# Side-chain swaps in a minibinder against an Xre/MbcA/ParS-like antitoxin

The target is an antitoxin Xre/MbcA/ParS-like toxin-binding domain-containing protein from Gammaproteobacteria.

Target sequence: MKSEIDIEVAKKLFHKIASEWSLTAAEINALLGGTGDIDDRQLTEEDILKISTIAGIYGALQTLFVDESQWRGWVRKPNSDWNGLSALDVMISGKLEDIQKVRNYLSAWGEQHNL

Starting binder sequence: DEEDEDEEIRRRRRVLRRLIRRLRRLLRRFRRQGGRGINLEEVRREVEEIIREFRRAFGPFGIVFRIYYQIARGNPQAVIHVLVLLFEIALESL

Computed backbone of the complex, before any changes:
């Protein structure tokens, strides 16, 4: 029950978040580095770190926004702090550091708004 | 022994439902108070207790712990949202 269910939960978590953000199949694949269907492969340690960072972004958005339409759409909104790129535009490079940049951005935002 | 496994699955479902209810009660406290007067350290301790109870029922759950560990240093409300989602997924997976 440990490793196989554990991995299945991680994959389902990732897909659930992707669904909540209305990501396309191409965007989903790009988030993890474009290495093929996550459902057809084992997760690497880096995949797990990316998924956990994405989960952190999801949790932060749920805390920062009360309105469902605001947090569902936030990842696609152009952001002047990223020269008009959206958070999603930043994250689809598939590099862990870029996903962490978005997570860190939301952490700083929460501090500035005393959350 | 198939019946023993079925009883174990039912027990684990009951544990998950209980833990999800506890997490949702914590979220309601945040919303009811607007975040004011919430002792964040007390909330973190309650979340940790929930995770320990999960471990007792399910054993080591490495990816769930890695996800928790990655976000546990942040806002406890954010952690609670993620844990509700994780436990609901785990419940569906049983």
């Amino acid at each position: 029950m440990k490793s196989e269910i554990d991995i299945e939960v991680a994959k389902k978590l990732f897909h659930k978040i992707a669904s909540e953000w209305s990501l396309t199949a191409a965007e989903i694949n790009a988030l993890l580095g474009g290495t093929g269907d996550i459902d057809d492969r084992q997760l690497t340690e880096e995949d797990i770190l990316k998924i956990s960072t994405i989960a952190g972004i999801y949790g932060a958005l749920q805390t920062l926004f009360v309105d469902e339409s605001q947090w569902r759409g936030w990842v696609r909104k152009p952001n002047s702090d990223w020269n008009g790129l959206s958070a999603l535009d930043v994250m689809i490079s598939g590099k862990l550091e870029d996903i962490q940049k978005v997570r860190n951005y939301l952490s700083a935002w929460g501090e500035q708004h005393n959350l | 022994d198939e019946e023993d496994e079925d009883e174990e699955i039912r027990r684990r479902r009951r544990v998950l439902r209980r833990l999800i209810r506890r997490l949702r009660r914590l979220l309601r406290r945040f919303r009811r108070q607007g975040g004011r007067g919430i002792n964040l350290e007390e909330v973190r301790r309650e979340v940790e207790e929930i995770i320990r109870e999960f471990r007792r029922a399910f054993g080591p759950f490495g990816i769930v712990f890695r996800i928790y560990y990655q976000i546990a240093r942040g806002n406890p409300q954010a952690v609670i949202h993620v844990l509700v989602l994780l436990f609901e997924i785990a419940l569906e997976s049983l």

All structures and outcomes described here are computed predictions rather than measurements.

## Ile89Tyr

Ile89, in the binder's fourth helix, rests against target Val9, Lys12 and Leu13. Would you expect Ile89Tyr to loosen the binder's predicted hold on the target?

Yes, the modelled hold loosens, so the starting design remains the parent sequence on which swaps are made. Tyrosine keeps those neighbours and reaches target Lys16, and binder Glu92 gains a salt bridge to Lys12. However, binder Ala78 loses its backbone hydrogen bond to target Thr63. The bulky ring may disturb how the helix sits.

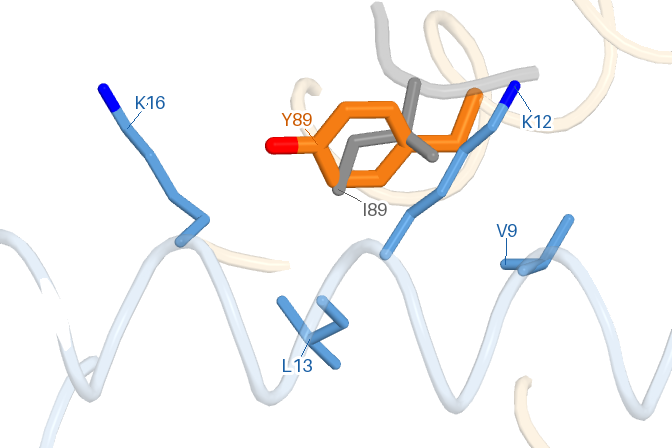
Ile89Tyr beside target Val9, Lys12, Leu13 and Lys16, with the old side chain gray, the new one orange and target residues blue. These views use one predicted model apiece and draw its polar contacts as dashes; some don't hold up in repeat predictions, and the text doesn't count them.

## Arg31Lys, Ile63Trp and Val82Asn

Binder Arg31, in the first helix, has no regular target partner. Ile63, in the third, touches target Asp6, Ala10 and Ile48, while Val82, in the fourth, meets target Ala55. Is predicted binding preserved with Arg31Lys, Ile63Trp and Val82Asn?

No, it is greatly reduced, and the variant is dropped. The prediction finds no reliable placement for the binder. Tryptophan might crowd the interface, or polar asparagine might suit the nonpolar Ala55 poorly, but the effects cannot be separated.

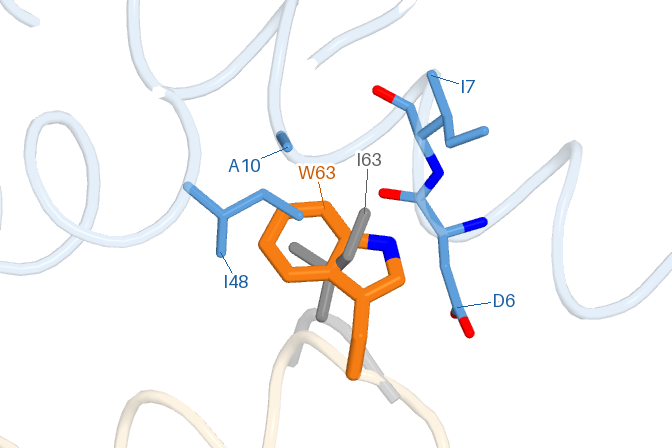
Ile63Trp with target Asp6, Ile7, Ala10 and Ile48.

## Ile71Ser and Ala78Val

Binder Ile71, in the third helix, only grazes target Ser52 and Gly56. Ala78, in the fourth, lies against target Gly59 and hydrogen-bonds through the backbone to Thr63. Does combining Ile71Ser and Ala78Val improve predicted binding?

Yes, and this variant becomes the parent sequence. Ser71 touches target Ala55 and makes a backbone hydrogen bond with Arg103, while Val78 covers both Gly59 and Ala60. A polar residue plausibly suits the arginine, and valine may better fill the space over those small residues. Either swap could be responsible.

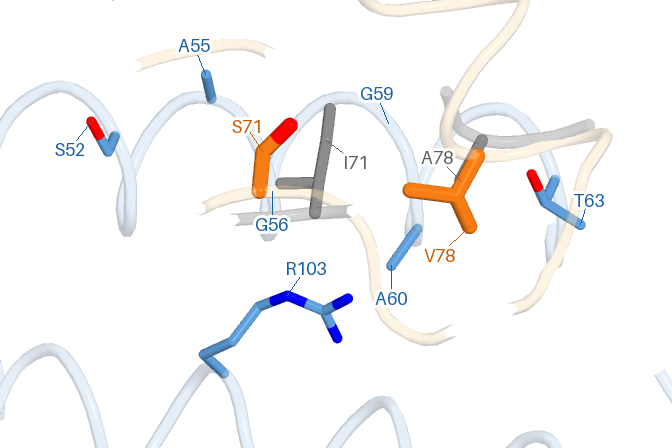
Ile71Ser and Ala78Val with target Ser52, Ala55, Gly56, Gly59, Ala60, Thr63 and Arg103.

## Ile89Leu

Binder Ile89 still contacts target Val9, Lys12 and Leu13. Would Ile89Leu disrupt binding in the model?

No, predicted binding looks undisturbed, and the parent sequence keeps isoleucine. Leucine gives up Val9 but retains Lys12 and Leu13. Taken with the tyrosine result, this suggests that a medium-sized aliphatic side chain matters more here than its exact branching.

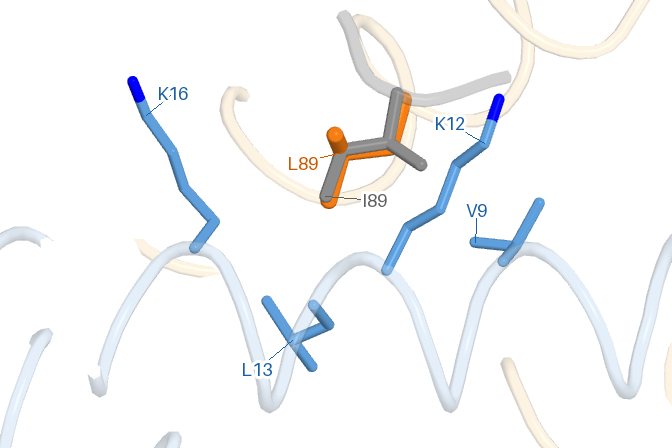
Ile89Leu with target Val9, Lys12, Leu13 and Lys16.

## Phe61Tyr, Ile63Ala and Leu94Met

Binder Phe61, in the loop before the third helix, leans on target Ile5 and Asp6. Ile63 touches target Lys2, Asp6 and Ile7, and the terminal Leu94 brushes Ile5. True or false: Phe61Tyr, Ile63Ala and Leu94Met together change predicted binding very little.

False; it deteriorates, and none is kept. Tyr61 retains the old ring's partners, but Ala63 reaches only Asp6 and Met94 makes no lasting contact. Reduced packing at position 63 is a plausible cause, though it is not tested alone.

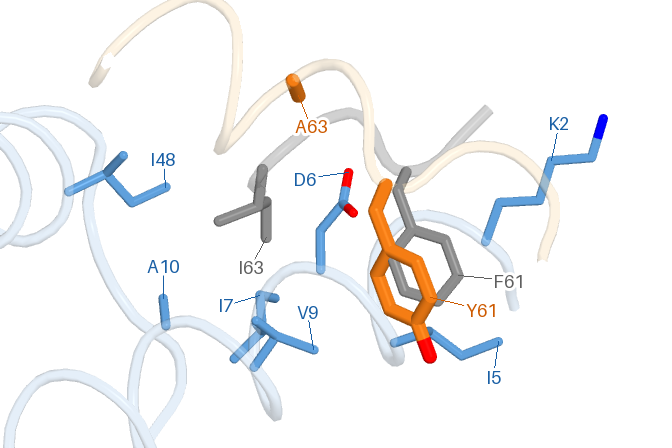
Phe61Tyr and Ile63Ala with target Lys2, Ile5, Asp6, Ile7, Val9, Ala10 and Ile48.

## Ser71Asp and Val78Ala

Binder Ser71 meets target Ala55 and Arg103, and Val78 covers target Gly59 and Ala60. Would you expect Ser71Asp with Val78Ala to loosen the modelled hold?

No, the predicted hold is about the same, and the parent sequence stands. Asp71 forms a salt bridge with Arg103. Ala78 loses Ala60 but recovers the backbone hydrogen bond to target Thr63. A gain from charge pairing may offset lost packing, or both swaps may be nearly neutral.

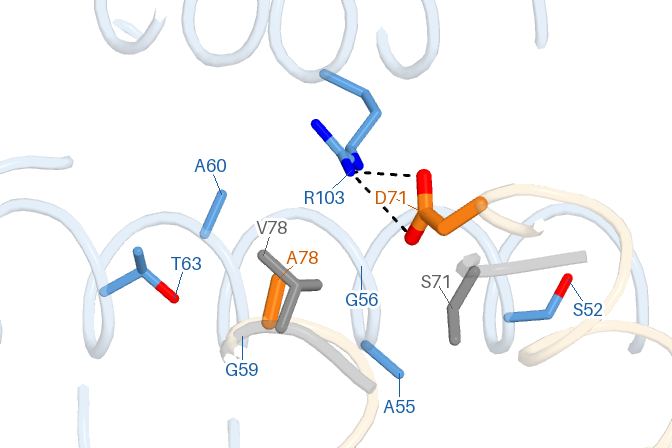
Ser71Asp and Val78Ala with target Ser52, Ala55, Gly56, Gly59, Ala60, Thr63 and Arg103.

## His81Gln

Binder His81, in the fourth helix, lies against target Gln62. Is predicted binding preserved in the His81Gln variant?

No, it is reduced, so histidine stays. Glutamine touches the same residue, and the contacts do not explain the loss. A flat, rigid ring may simply fit there better than a flexible amide side chain.

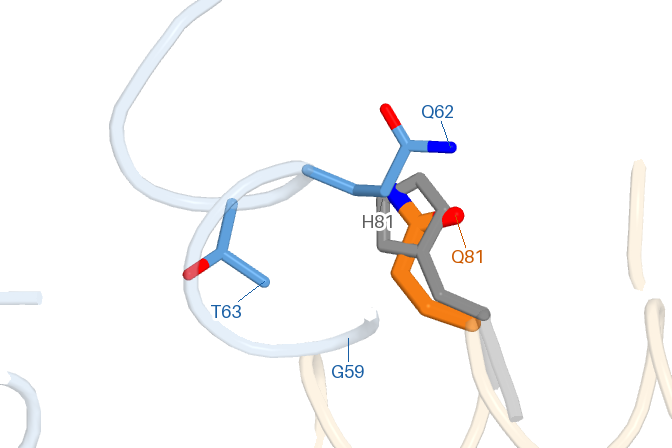
His81Gln with target Gly59, Gln62 and Thr63.

## Arg36Tyr, Leu85Met and Leu86Ile

Binder Arg36 is a loop residue with no steady partner on the target. In the fourth helix, Leu85 touches target Leu13, Lys16, Ile17 and Tyr58, and Leu86 touches Leu13. Does the combination of Arg36Tyr, Leu85Met and Leu86Ile improve predicted binding?

No, it is roughly neutral and is not carried forward. Tyr36 stays off the target, Met85 keeps the old partners except Lys16, and Ile86 only skims Val9 and Leu13. New contacts elsewhere, including binder Val64 against target Asp6 and Ala10, may compensate for the lighter packing.

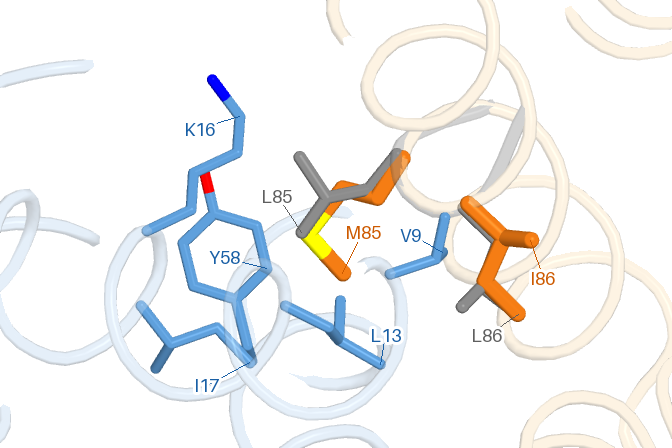
Leu85Met and Leu86Ile with target Val9, Leu13, Lys16, Ile17 and Tyr58.

## Leu85Ala

Binder Leu85 reaches into the patch formed by target Leu13, Lys16, Ile17 and Tyr58. Would Leu85Ala disrupt binding in the model?

No, it enhances predicted binding, giving a new parent sequence. Alanine touches only Lys16, so the contacts alone do not account for the gain. One possibility is that leucine and the similarly sized methionine fit a little tightly, whereas small, helix-favoring alanine lets the helix settle.

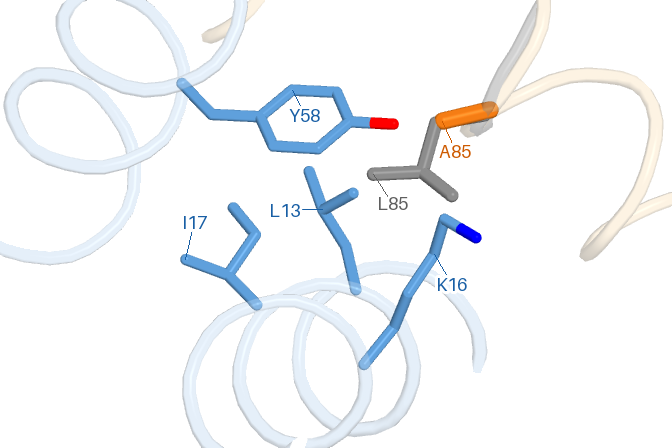
Leu85Ala with target Leu13, Lys16, Ile17 and Tyr58.

## Gly35Tyr and Gly74Arg

Binder Gly35 and Gly74 both lie in loops, and neither consistently meets the target. True or false: compared with the parent sequence, Gly35Tyr with Gly74Arg changes predicted binding very little.

False; it worsens, and both glycines stay. Tyr35 reaches target Asn114, Arg74 finds no partner, and a backbone hydrogen bond between binder Val78 and target Thr63 disappears. Glycine allows turns that other residues make with difficulty, so either swap might strain its loop.

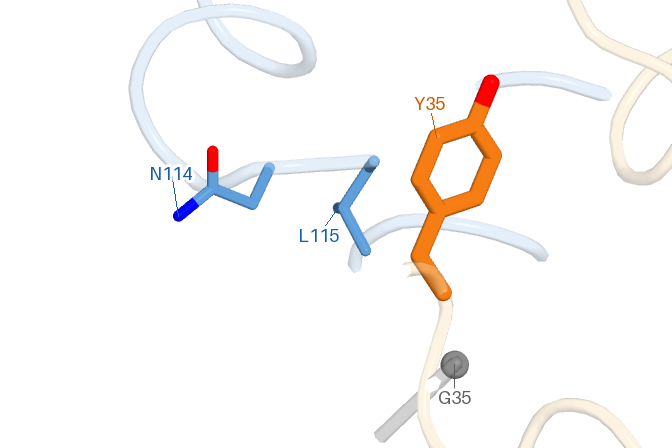
Gly35Tyr near target Asn114 and Leu115, with the old binder overlaid on the new pose.

## Ile63Lys and Arg66Met

In the binder's third helix, Ile63 contacts target Asp6, Ile7, Ala10 and Ile48. Arg66 forms a salt bridge with target Glu45 and also touches Ile48. Would you expect Ile63Lys with Arg66Met to loosen the predicted hold?

Yes, it loosens, and the variant is set aside. Lys63 takes over the salt bridge, while Met66 has no stable contact. The binder shifts, and its Phe61 leaves target Ile5 and Asp6. Relocating the positive charge seems to save the ion pair at the expense of nonpolar packing.

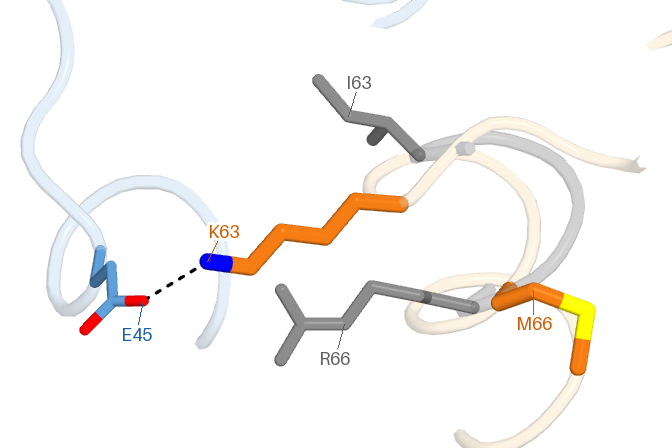
Ile63Lys and Arg66Met near target Glu45, with the old binder overlaid on the new pose.

## Phe61Trp, Ser71Asp and Asn75Asp

Binder Phe61 rests on target Ile5 and Asp6. Ser71 now only brushes target Ser52, Ala55 and Gly56, and the loop residue Asn75 grazes Thr63. Is predicted binding preserved with Phe61Trp, Ser71Asp and Asn75Asp?

It is preserved and improved, and all three swaps enter the parent sequence. Trp61 extends to target Val9, Asp71 forms a salt bridge with Arg103, and Asp75 lightly touches Thr63 and Leu115. Binder Ile63 trades target Asp6 for Ile51 and Ser52. The broader ring and the charge pair are both plausible contributors, although this variant isolates neither.

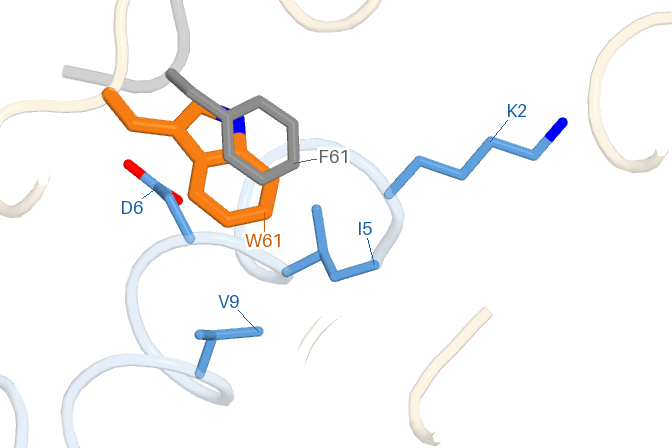
Phe61Trp with target Lys2, Ile5, Asp6 and Val9.

## Ser93Gly

Binder Ser93, at the end of the fourth helix, hydrogen-bonds to target Lys12. Does Ser93Gly improve predicted binding?

No, it makes it much worse, so serine stays. The hydrogen bond vanishes, and farther away binder Ile63 loses target Ile51 while Ile67 loses Ser52 and Ala55. Glycine has no hydroxyl and tends to fray helices, so the swap may release an anchor that helps position the whole binder.

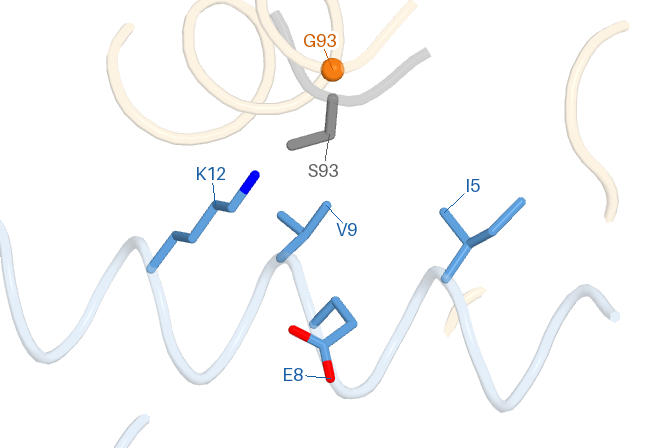
Ser93Gly with target Ile5, Glu8, Val9 and Lys12.

## Ile63His, His81Ser and Leu86Trp

Binder Ile63 sits against target Ala10, Ile51 and Ser52, His81 against Gln62 and Thr63, and Leu86 against Val9. Would Ile63His, His81Ser and Leu86Trp together disrupt predicted binding?

Yes, severely, and the parent sequence is unchanged. His63 hydrogen-bonds to target Glu45, Ser81 makes only faint contact, and Trp86 touches Val9 and Ala10. The binder moves, and its Arg66 loses the salt bridge to Glu45. Added polarity at 63, a missing ring at 81 and bulk at 86 could each contribute.

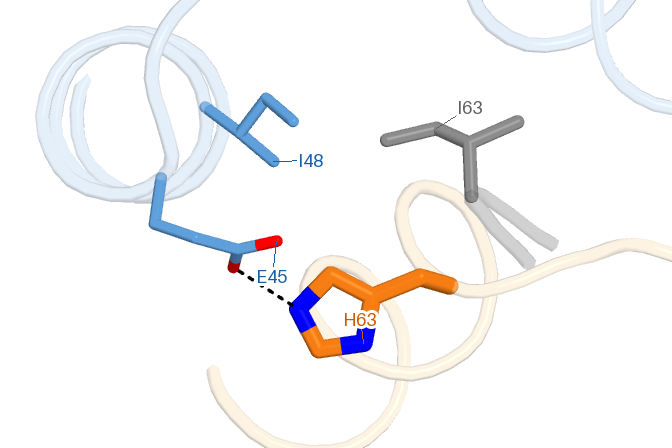
Ile63His near target Glu45 and Ile48, with the old binder overlaid on the new pose.

## Asp71Gln

Binder Asp71 forms a salt bridge with target Arg103. True or false: compared with the parent sequence, Asp71Gln changes predicted binding very little.

False; it deteriorates, and aspartate is retained. Glutamine hydrogen-bonds to Arg103 and the backbone of target Ser52 and touches Gly56, but carries no charge. Binder Ile63 also slips from target Ile51 and Ser52 back to Asp6. This single swap suggests that the short, charged side chain serves better here than a longer, neutral one.

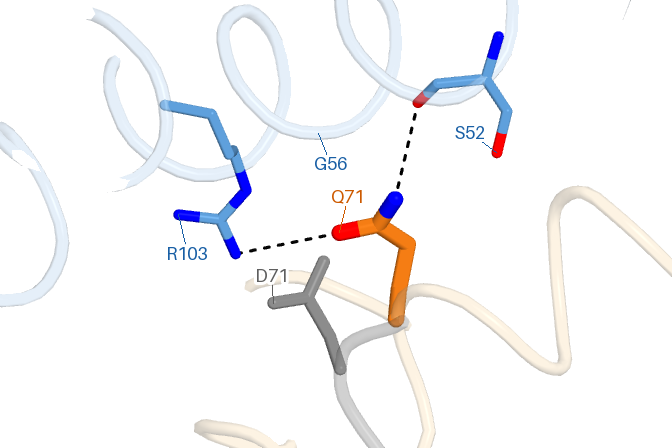
Asp71Gln with target Ser52, Gly56 and Arg103.

## Ile67Arg, Asp71Ser and Leu86Ile

Binder Ile67, in the third helix, lies on target Ser52 and Ala55. Asp71 pairs with target Arg103, and Leu86 touches Val9. Would you expect Ile67Arg, Asp71Ser and Leu86Ile to loosen the modelled hold?

Yes, the predicted hold weakens, and none is adopted. Arg67 forms a salt bridge with target Asp6 and touches Ile48 and Ser52. Ser71 makes only hydrogen bonds, to Ser52 and Arg103, and Ile86 keeps Val9. The binder shifts, taking its Ile63 off target Ala10 and Ile51. The new salt bridge apparently fails to repay the lost one and the disturbed packing.

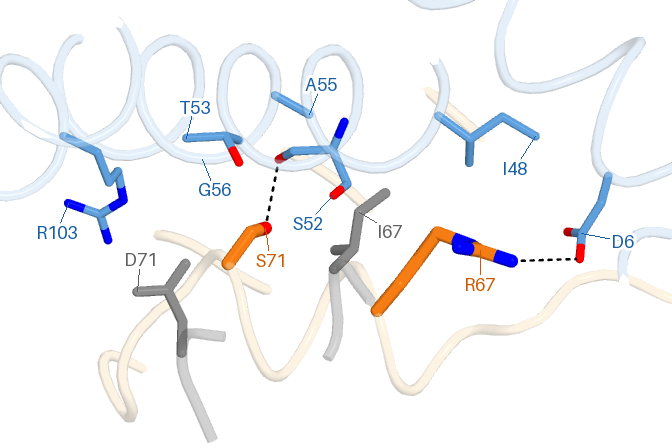
Ile67Arg and Asp71Ser with target Asp6, Ile48, Ser52, Thr53, Ala55, Gly56 and Arg103.

## Val82Leu

Binder Val82 sits against target Ala55. Is predicted binding preserved in the Val82Leu variant?

No, it falls sharply, and valine stays. Leucine touches both Ala55 and Gly59, but binder Ala85 loses target Lys16, Leu86 loses Val9, and Ile63 loses Ile51. The helices probably approach so closely here that one extra carbon pries them apart.

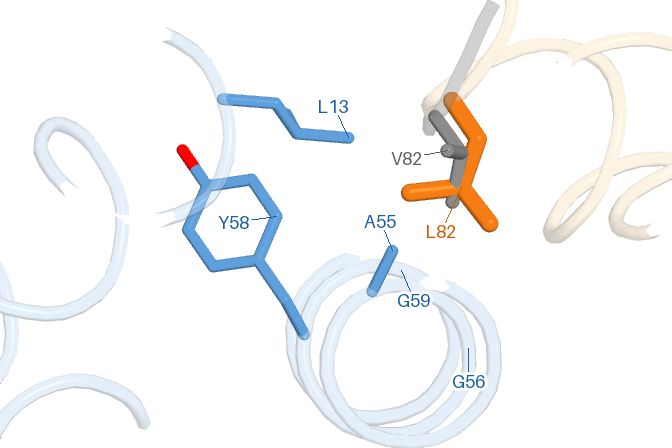
Val82Leu with target Leu13, Ala55, Gly56, Tyr58 and Gly59.

## The resulting design

The best design carries Phe61Trp, Ile71Asp (by way of serine), Asn75Asp, Ala78Val and Leu85Ala. It is predicted to bind far better than the starting design, with a confidently modelled interface.

Final binder sequence: DEEDEDEEIRRRRRVLRRLIRRLRRLLRRFRRQGGRGINLEEVRREVEEIIREFRRAFGPWGIVFRIYYQDARGDPQVVIHVLVALFEIALESL

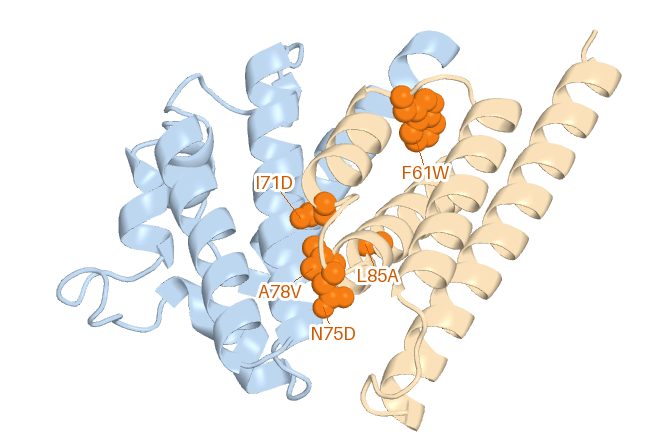
The final complex, with the target pale blue, the binder pale orange and the side chains that differ from the start shown as orange spheres.

## What this target wants from a binder

The predictions favor closely fitted nonpolar side chains on and beside the binder's third and fourth helices. Trp61 covers target Ile5, Asp6 and Val9, while Ile63 and Ile67 span Ala10, Ile51, Ser52 and Ala55. Compact residues suit the fourth helix: Val78 over target Gly59 and Ala60, Val82 against Ala55, and Ala85 beside Lys16. Leu86 meets target Val9, and position 89 accepts isoleucine or leucine against Lys12 and Leu13.

Around this packing, the models favor particular polar partners: binder Asp71 for target Arg103, Ser93 for Lys12, and the His81 ring for Gln62. Binder Arg66 pairs with target Glu45, and Gln70 hydrogen-bonds to Ser52 and Thr53, although Gln70 is never varied.

Single swaps argue most strongly against leucine at 82 and glycine at 93, and also against tyrosine at 89 and glutamine at 71 or 81. Combined swaps suggest more tentative caution about replacing Ile63, putting a charge at 67, or giving up the loop glycines at 35 and 74. Throughout, a good fit does more for predicted binding than added contacts do.